Side-chain edits in a nanobody directed at a HicA family toxin

An arginine on a strand of the target, a bacterial addiction module toxin of the HicA family, is the most distinctive residue of this site. In the starting nanobody complex, its charge is paired with an aspartate, while tryptophan and valine side chains lie against it. All structures and binding outcomes described here come from computational prediction, not from measurement.

Target sequence: MKLRKLEKHLRRHCCRVDPEGGSHTIWVNLFNGRVQAVPRHKEIQHNTARSICRALEIPVPEGES

Starting nanobody: EVQLVESGGGLVQPGGSLRLSCAASGFTISDYPMDWVRQAPGKGLEWIGVIWPGGTTDYNPSLKSLVTISRDNSKNTLYLQMNSLRAEDTATYYCARISYGRTDGIVTGTAIWGQGTTVTVSS

Backbone model:
């Protein structure tokens, strides 16, 4: 899926970017404090996107078109 | 004791404007990142934006044209200005203070939340 689509999904589930990230962009879930690195790739594999959402404890994204 | 208290919610007509307040006590608001988040009925918590200690703001791109975050350090109060409100902006609005701890290279966030203030946009 496109990175921008994943980022929109994260923001709709209480997540935002934390600027302390290194070579990866770090996201935080403001509700539970979980953090997860998100690759800075234009395309993110579906399984990777689902793993990120599970690690942040948010719903997995709807299927890709 | 650290507390955040939101206020200023209410009923507003479509196209209207509203300014929400978040009064902070027990800490200095300009020392922390401060976030606004909202939850529409039956939906998840949606991030609105953040104001950083230096005063720079970042916004959810989907909401950037509708909202402005500011603060008044003399009143220790955070504000959310909302304009051109629509029915889909009906939600409970929360402010939050986020801080981070590190233990053995593991980063965790700790949030303090207000109770929320409800905005209803209806004809």
């Amino acid at each position: 899926m496109k990175l921008r689509k994943l980022e929109k999904h994260l923001r709709r589930h209480c997540c935002r970017v934390d600027p302390e990230g290194g070579s990866h962009t770090i996201w935080v879930n403001l509700f539970n404090g979980r953090v997860q690195a998100v690759p800075r790739h234009k395309e993110i594999q579906h399984n990777t996107a689902r793993s990120i959402c599970r690690a942040l404890e948010i719903p997995v994204p709807e299927g890709e078109s | 004791e650290v507390q955040l208290v939101e206020s200023g919610g209410g009923l507003v007509q479509p196209g209207g404007s509203l300014r929400l307040s978040c009064a902070a006590s027990g800490f200095t608001i300009s020392d922390y990142p401060m976030d606004w988040v909202r939850q529409a009925p039956g939906k998840g918590l949606e991030w609105i934006g953040v104001i950083w200690p230096g005063g720079t703001t970042d916004y959810n791109p989907s909401l950037k044209s509708l909202v402005t975050i500011s603060r008044d350090n003399s009143k220790n109060t955070l504000y959310l200005q909302m304009n051109s409100l629509r029915a889909e902006d009906t939600a409970t609005y929360y402010c939050a203070r986020i801080s981070y701890g590190r233990t053995d290279g593991i980063v965790t966030g700790t949030a303090i939340w207000g109770q929320g203030t409800t905005v209803t946009v209806s004809s």

Residues are numbered sequentially along each chain, not by an antibody scheme. The arginine is target Arg16, and its partners are binder Asp35 in CDR1, Trp47 in the framework, and Val50 and Trp52 in CDR2. Binder Leu45 and Trp47 form backbone hydrogen bonds with the target stretch from Arg11 to Cys14, while CDR3 covers target Asp18, Val28, Leu30, Gly33 and Val35. Every edit is made in the binder, and each step is compared with the running best, initially the starting design.

Step 1. The edit p.Asp35Tyr is predicted to be strongly deleterious. Binder Asp35 forms a salt bridge with target Arg16 and rests against target Leu30. The variant cannot be placed reliably, plausibly because tyrosine removes the complementary charge and adds a bulky ring.

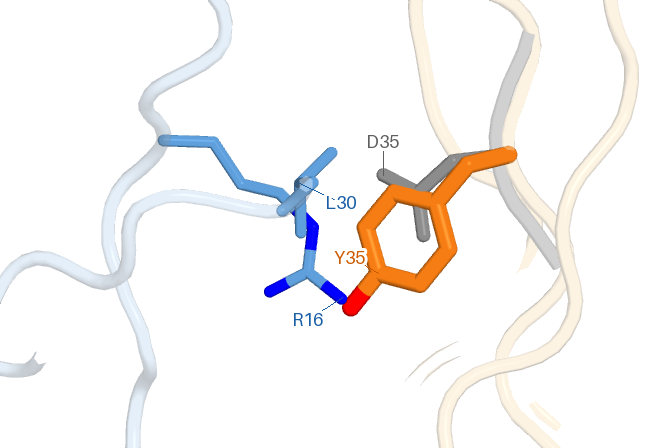
The p.Asp35Tyr variant is laid onto the earlier pose, with the old side chain gray, the new one orange, and target Arg16 and Leu30 blue. Throughout, dashed lines are the polar contacts of just the one model drawn; a bond that most other predictions lack is treated as absent in the text.

Step 2. With p.Tyr100Leu + p.Arg102His + p.Val107Ile + p.Gly109Asn, predicted affinity is much lower. In the running best, binder Tyr100 meets target Asp18 and Val28, Val107 meets target Val35, and Gly109 shares a backbone hydrogen bond with target Gly33. Binder Arg102 has no steady partner. No dependable complex emerges, and the loss cannot be assigned to one edit.

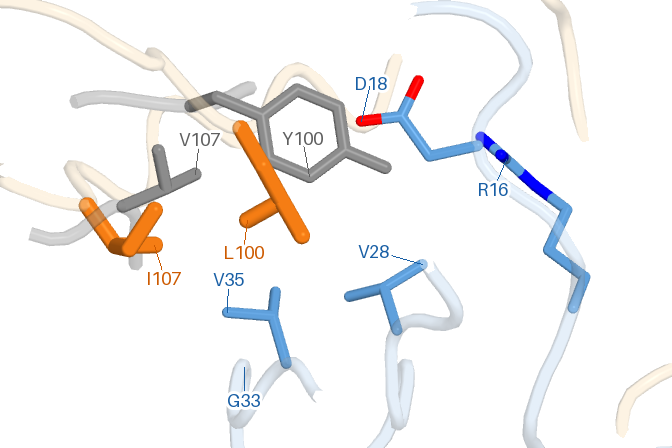
The edits p.Tyr100Leu + p.Val107Ile are shown with target Asp18, Val28 and Val35.

Step 3. On its own, p.Ile98Asn is predicted to destabilize the complex. Binder Ile98 makes a hydrophobic contact with target Leu30. A polar amide is probably a poor partner for that leucine, although the variant's position is too uncertain to confirm this.

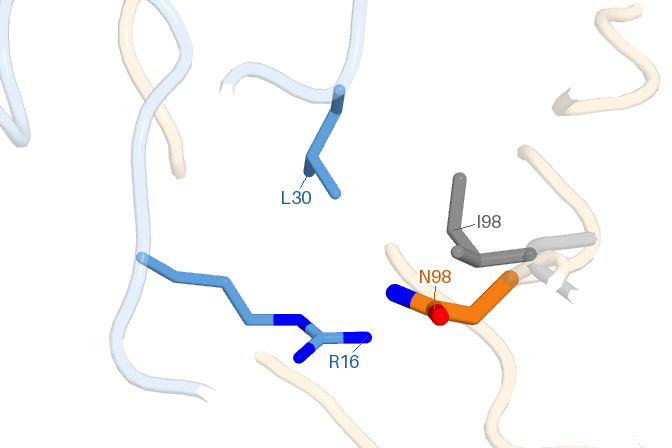
The p.Ile98Asn variant is overlaid on the earlier pose beside target Arg16 and Leu30.

Step 4. The combination p.Pro33Glu + p.Ile98Gln + p.Val107Ile + p.Ala111Ile is predicted to be highly damaging. Binder Pro33 and Ala111 only graze target Arg16 and Leu30, respectively, whereas Ile98 and Val107 sit against target Leu30 and Val35. Another amide at position 98 may contribute, but there is no trustworthy structure and the other edits may matter as much.

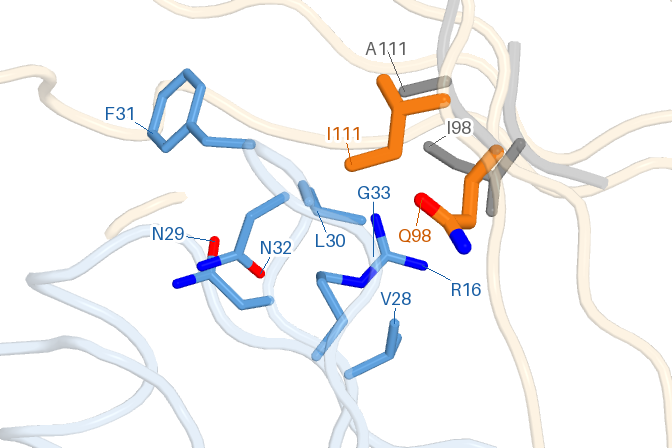
The edits p.Ile98Gln + p.Ala111Ile appear with target Arg16 and the stretch from Val28 to Gly33.

Step 5. For p.Gly109Arg, predicted affinity is far lower. Binder Gly109 bonds through its backbone to target Gly33, and the variant has no well-defined placement. In this CDR3 setting, a long side chain may disturb the close approach that glycine allows.

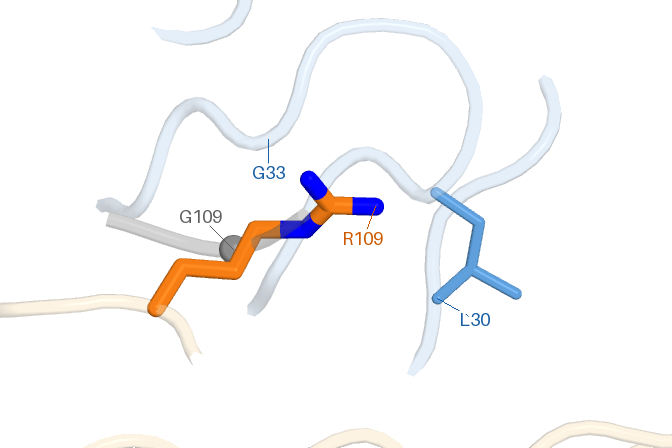
The edit p.Gly109Arg is shown near target Leu30 and Gly33.

Step 6. The edit p.Tyr100Arg is predicted to destabilize the complex severely. The binder tyrosine lies against target Asp18 and Val28. Arginine might seem a natural partner for the aspartate, yet no reliable arrangement results. A nearby opposite charge is apparently insufficient, perhaps because the geometry is unsuitable.

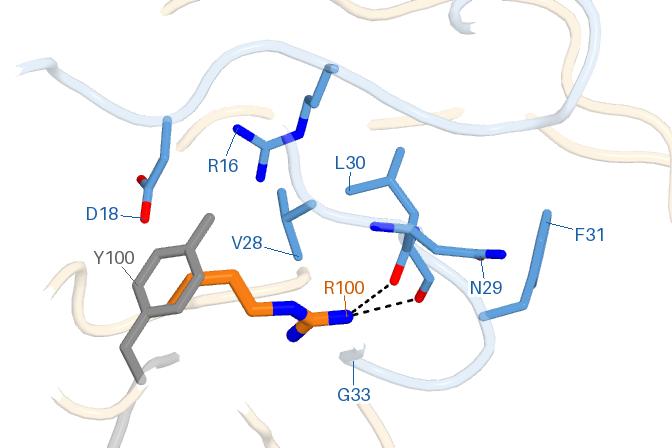
The edit p.Tyr100Arg is drawn with target residues including Arg16, Asp18 and Val28.

Step 7. Together, p.Asp35Ser + p.Ile98Val + p.Arg102Leu + p.Gly109Glu are predicted to be deleterious. Serine cannot keep the salt bridge to target Arg16, valine offers target Leu30 less surface, and glutamate replaces the glycine bonded to target Gly33. Any of these could matter, and the new contacts remain uncertain.

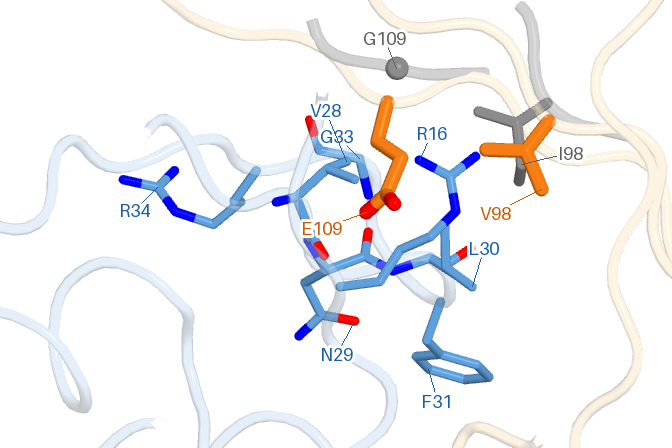
The edits p.Ile98Val + p.Gly109Glu are superimposed on the earlier pose near target Val28, Leu30 and Gly33.

Step 8. Predicted affinity is much lower after p.Pro33Asn + p.Trp52Glu + p.Ile98Leu + p.Thr108Leu. Binder Trp52 covers target Arg16 and Pro19, Ile98 meets target Leu30, and the other edited positions are peripheral. Loss of the broad indole surface is a reasonable suspect, but it is not isolated and the variant finds no dependable fit.

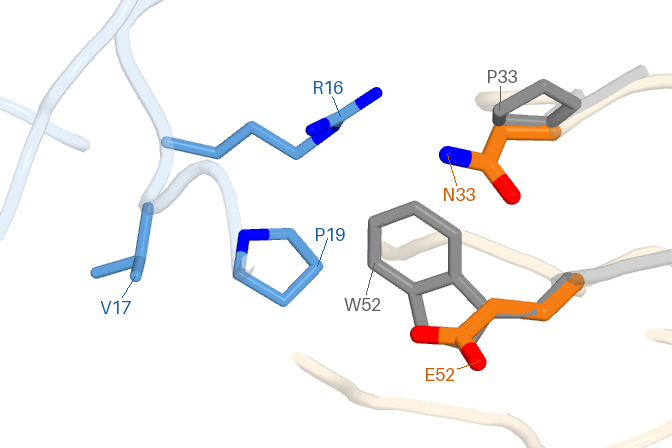
The edits p.Pro33Asn + p.Trp52Glu are laid onto the earlier pose with target Arg16, Val17 and Pro19.

Step 9. The set p.Asp35Trp + p.Tyr100Ile + p.Arg102Ile + p.Gly109Ile is predicted to be very damaging. It removes the acidic partner of target Arg16 and changes the residues facing target Asp18, Val28 and Gly33. The binding mode is unresolved, and hydrophobic bulk seems not to make up for the interactions it replaces.

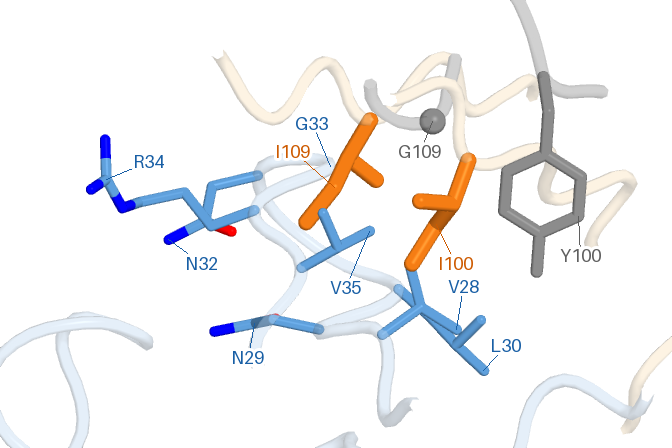
The edits p.Tyr100Ile + p.Gly109Ile are overlaid on the earlier pose near target Val28, Gly33 and Val35.

Step 10. With p.Val107Leu, predicted affinity is lower. Binder Val107 rests on target Val35, whereas the leucine variant cannot be positioned with confidence. Both side chains are hydrophobic, so the extra length or different branching is the likely difficulty.

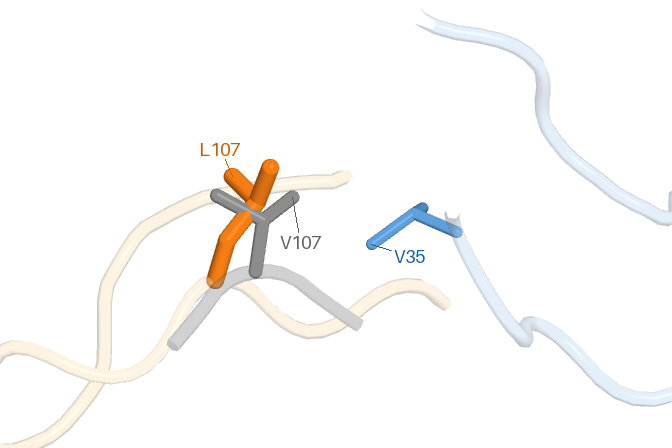
The p.Val107Leu variant is superimposed on the earlier pose beside target Val35.

Step 11. The edits p.Asp35Tyr + p.Trp52Asp + p.Ile98Met + p.Gly109Ser are predicted to destabilize the complex greatly. Target Arg16 loses both its salt-bridge partner and an aromatic neighbor, and the residues facing target Leu30 and Gly33 also change. No credible pose remains. Step 1 suggests that the tyrosine alone could be enough.

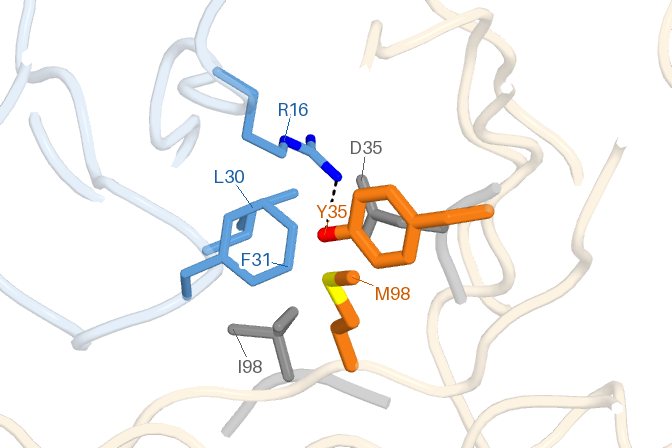
The edits p.Asp35Tyr + p.Ile98Met are shown with target Arg16, Leu30 and Phe31.

Step 12. The combination p.Asp35Tyr + p.Ile98Gly + p.Thr108Leu + p.Gly109Ser is predicted to be strongly deleterious. The charge facing target Arg16 is again removed, and glycine at position 98 leaves no side chain for target Leu30. Both changes may contribute, although the complex is too poorly defined to inspect.

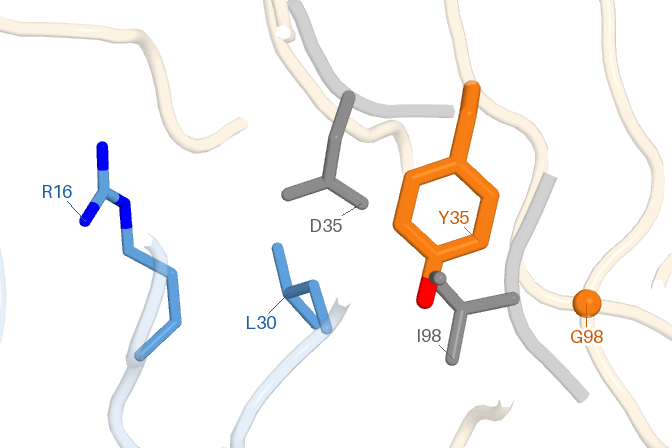
The edits p.Asp35Tyr + p.Ile98Gly appear beside target Arg16 and Leu30.

Step 13. The edit p.Tyr100Val is predicted to be neutral. Valine lies against target Asp18 and Val28 as tyrosine does, which suggests that this contact needs no aromatic ring. The edit is not kept, and the starting design remains the running best.

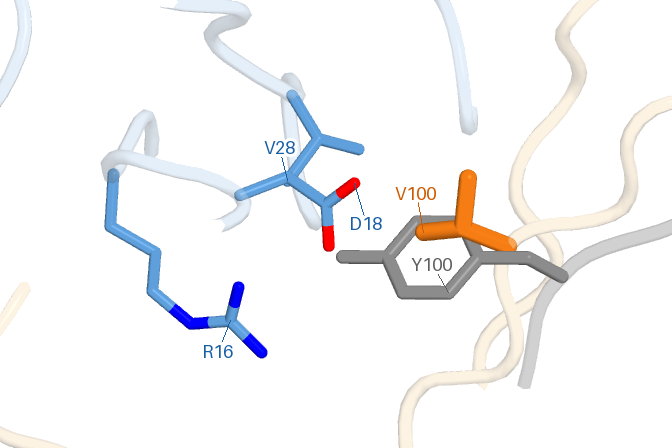
The edit p.Tyr100Val is drawn with target Arg16, Asp18 and Val28.

Step 14. The edit p.Thr108Tyr is predicted to be beneficial. Binder residue 108 only brushes target Gly33, whether it is threonine or tyrosine, so the contacts do not explain the gain. This variant becomes the running best.

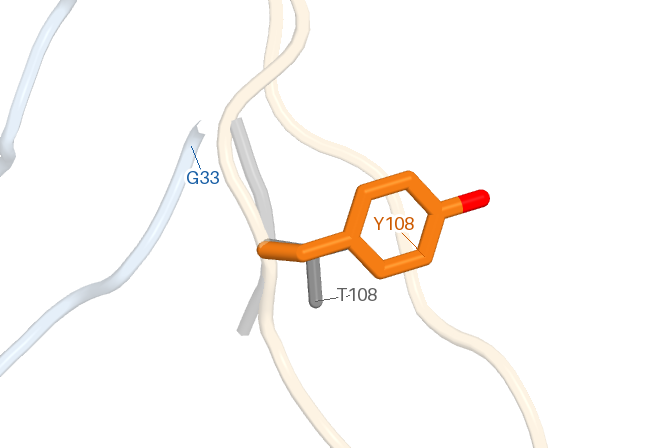
The edit p.Thr108Tyr is shown beside target Gly33.

Step 15. For p.Val50Gln, predicted affinity is far lower. Binder Val50 lies against target Arg16, as do binder Trp47 and Trp52. A longer, polar side chain may crowd this group, and the variant has no reliable placement. The design from step 14 is retained.

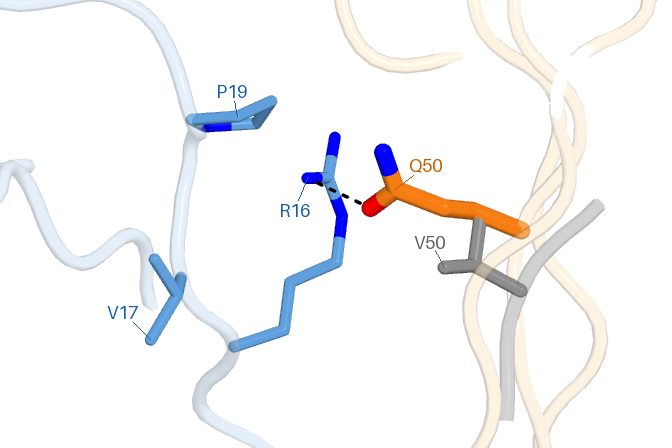
The edit p.Val50Gln appears with target Arg16, Val17 and Pro19.

Step 16. The set p.Ile98Tyr + p.Tyr100Asp + p.Tyr108Thr + p.Gly109Arg is predicted to be highly advantageous. Binder Tyr98 reaches target Val28 as well as Leu30. Binder Arg109 gives up glycine's backbone hydrogen bond, but lies along target Gly33 and Val35 and forms a salt bridge with target Asp18. Binder Asp100 replaces a tyrosine that hydrogen-bonds to Asp18 and touches Val28, leaving like charges close together. The restored Thr108 has no steady contact, and binder Leu45 regains a backbone hydrogen bond to target His13. Because Arg109 alone is predicted to be very damaging in step 5, its value appears to depend on its neighbors. Perhaps the smaller residue at 100 opens a path to Asp18. All four edits pass into the new running best, and none can be credited separately.

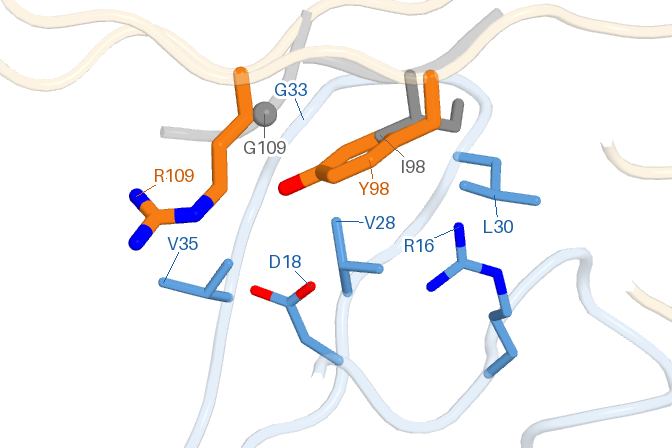
The edits p.Ile98Tyr + p.Gly109Arg are shown with target Asp18, Val28, Leu30, Gly33 and Val35.

Step 17. With p.Pro33Leu + p.Trp52Tyr + p.Arg109Lys + p.Ala111Leu, predicted affinity is lower. Binder Leu33, Leu111 and Val37 gain packing against target Pro19, Leu30 and Cys14, respectively. However, binder Tyr52 keeps target Pro19 but loses Arg16, and Lys109 keeps the salt bridge to target Asp18 but loses Val35. The backbone bond from binder Leu45 to target His13 also disappears. These losses seem to outweigh the gains, and the running best is unchanged.

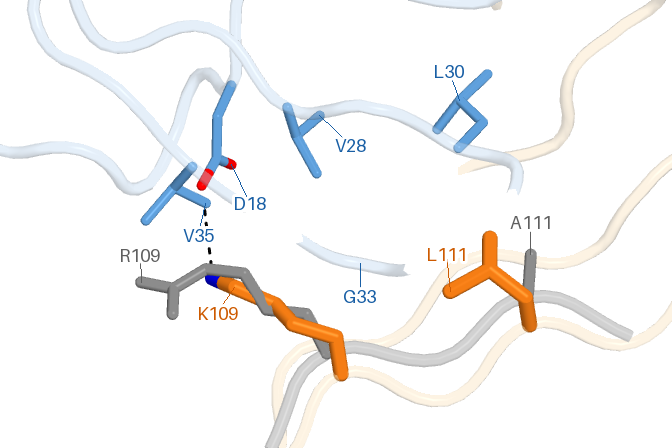
The edits p.Arg109Lys + p.Ala111Leu are drawn with target Asp18, Leu30, Gly33 and Val35.

Step 18. The edits p.Pro33Ala + p.Asp35Ser + p.Tyr98Ile + p.Arg109Gly are predicted to destabilize the complex greatly. The nanobody adopts a different pose, without the salt bridges from positions 35 and 109 to target Arg16 and Asp18. Binder Ser35 and Ile98 only skim the surface around target Leu30, Gly109 grazes target Asn32 to Arg34, and Ala33 has no steady partner. Losing both charge pairs along with the aromatic packing probably accounts for the decline, and the edits are discarded.

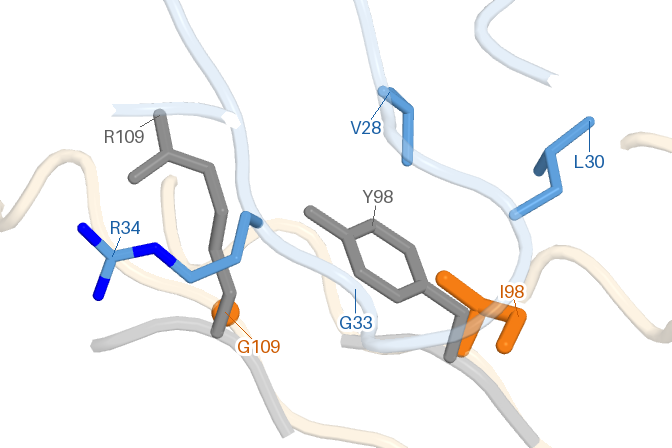
The edits p.Tyr98Ile + p.Arg109Gly are shown near target Val28, Leu30, Gly33 and Arg34, with the old binder laid onto the new pose.

The best design overall comes from step 16 and differs from the start by p.Ile98Tyr + p.Tyr100Asp + p.Gly109Arg. Its predicted affinity is much higher than that of the starting design, and its interface is modelled with confidence.

Final nanobody: EVQLVESGGGLVQPGGSLRLSCAASGFTISDYPMDWVRQAPGKGLEWIGVIWPGGTTDYNPSLKSLVTISRDNSKNTLYLQMNSLRAEDTATYYCARYSDGRTDGIVTRTAIWGQGTTVTVSS

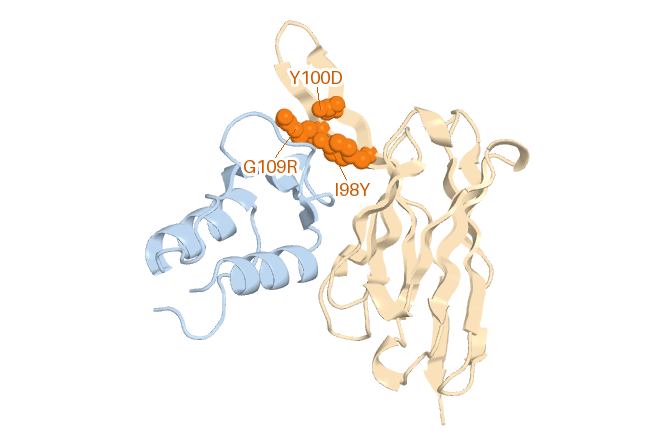
The final complex is shown with the target pale blue, the binder pale orange, and the side chains that differ from the start as orange spheres.

The predictions favor a binder that surrounds target Arg16 with a short acidic residue at 35, a compact hydrophobic residue at 50 and probably tryptophan at 52, although that position is changed only in combinations. The unedited framework supplies further contacts: binder Leu45, Glu46, Trp47, Asn60, Pro61 and Trp113 lie along target Arg11 to Cys14 and the nearby Leu30 and Phe31.

In CDR3, the favored arrangement has tyrosine at 98 across target Val28 and Leu30, and arginine at 109 reaching target Asp18 and Val35. These are best taken as a set with Asp100, whose own contribution is unknown. The predictions argue against removing the acid at 35, putting a polar amide at 50 or 98, or lengthening Val107 to leucine in the starting loop. They also disfavor adding arginine alone at 100 or 109, which suggests that a charge helps against this target only when the surrounding side chains let it reach its partner.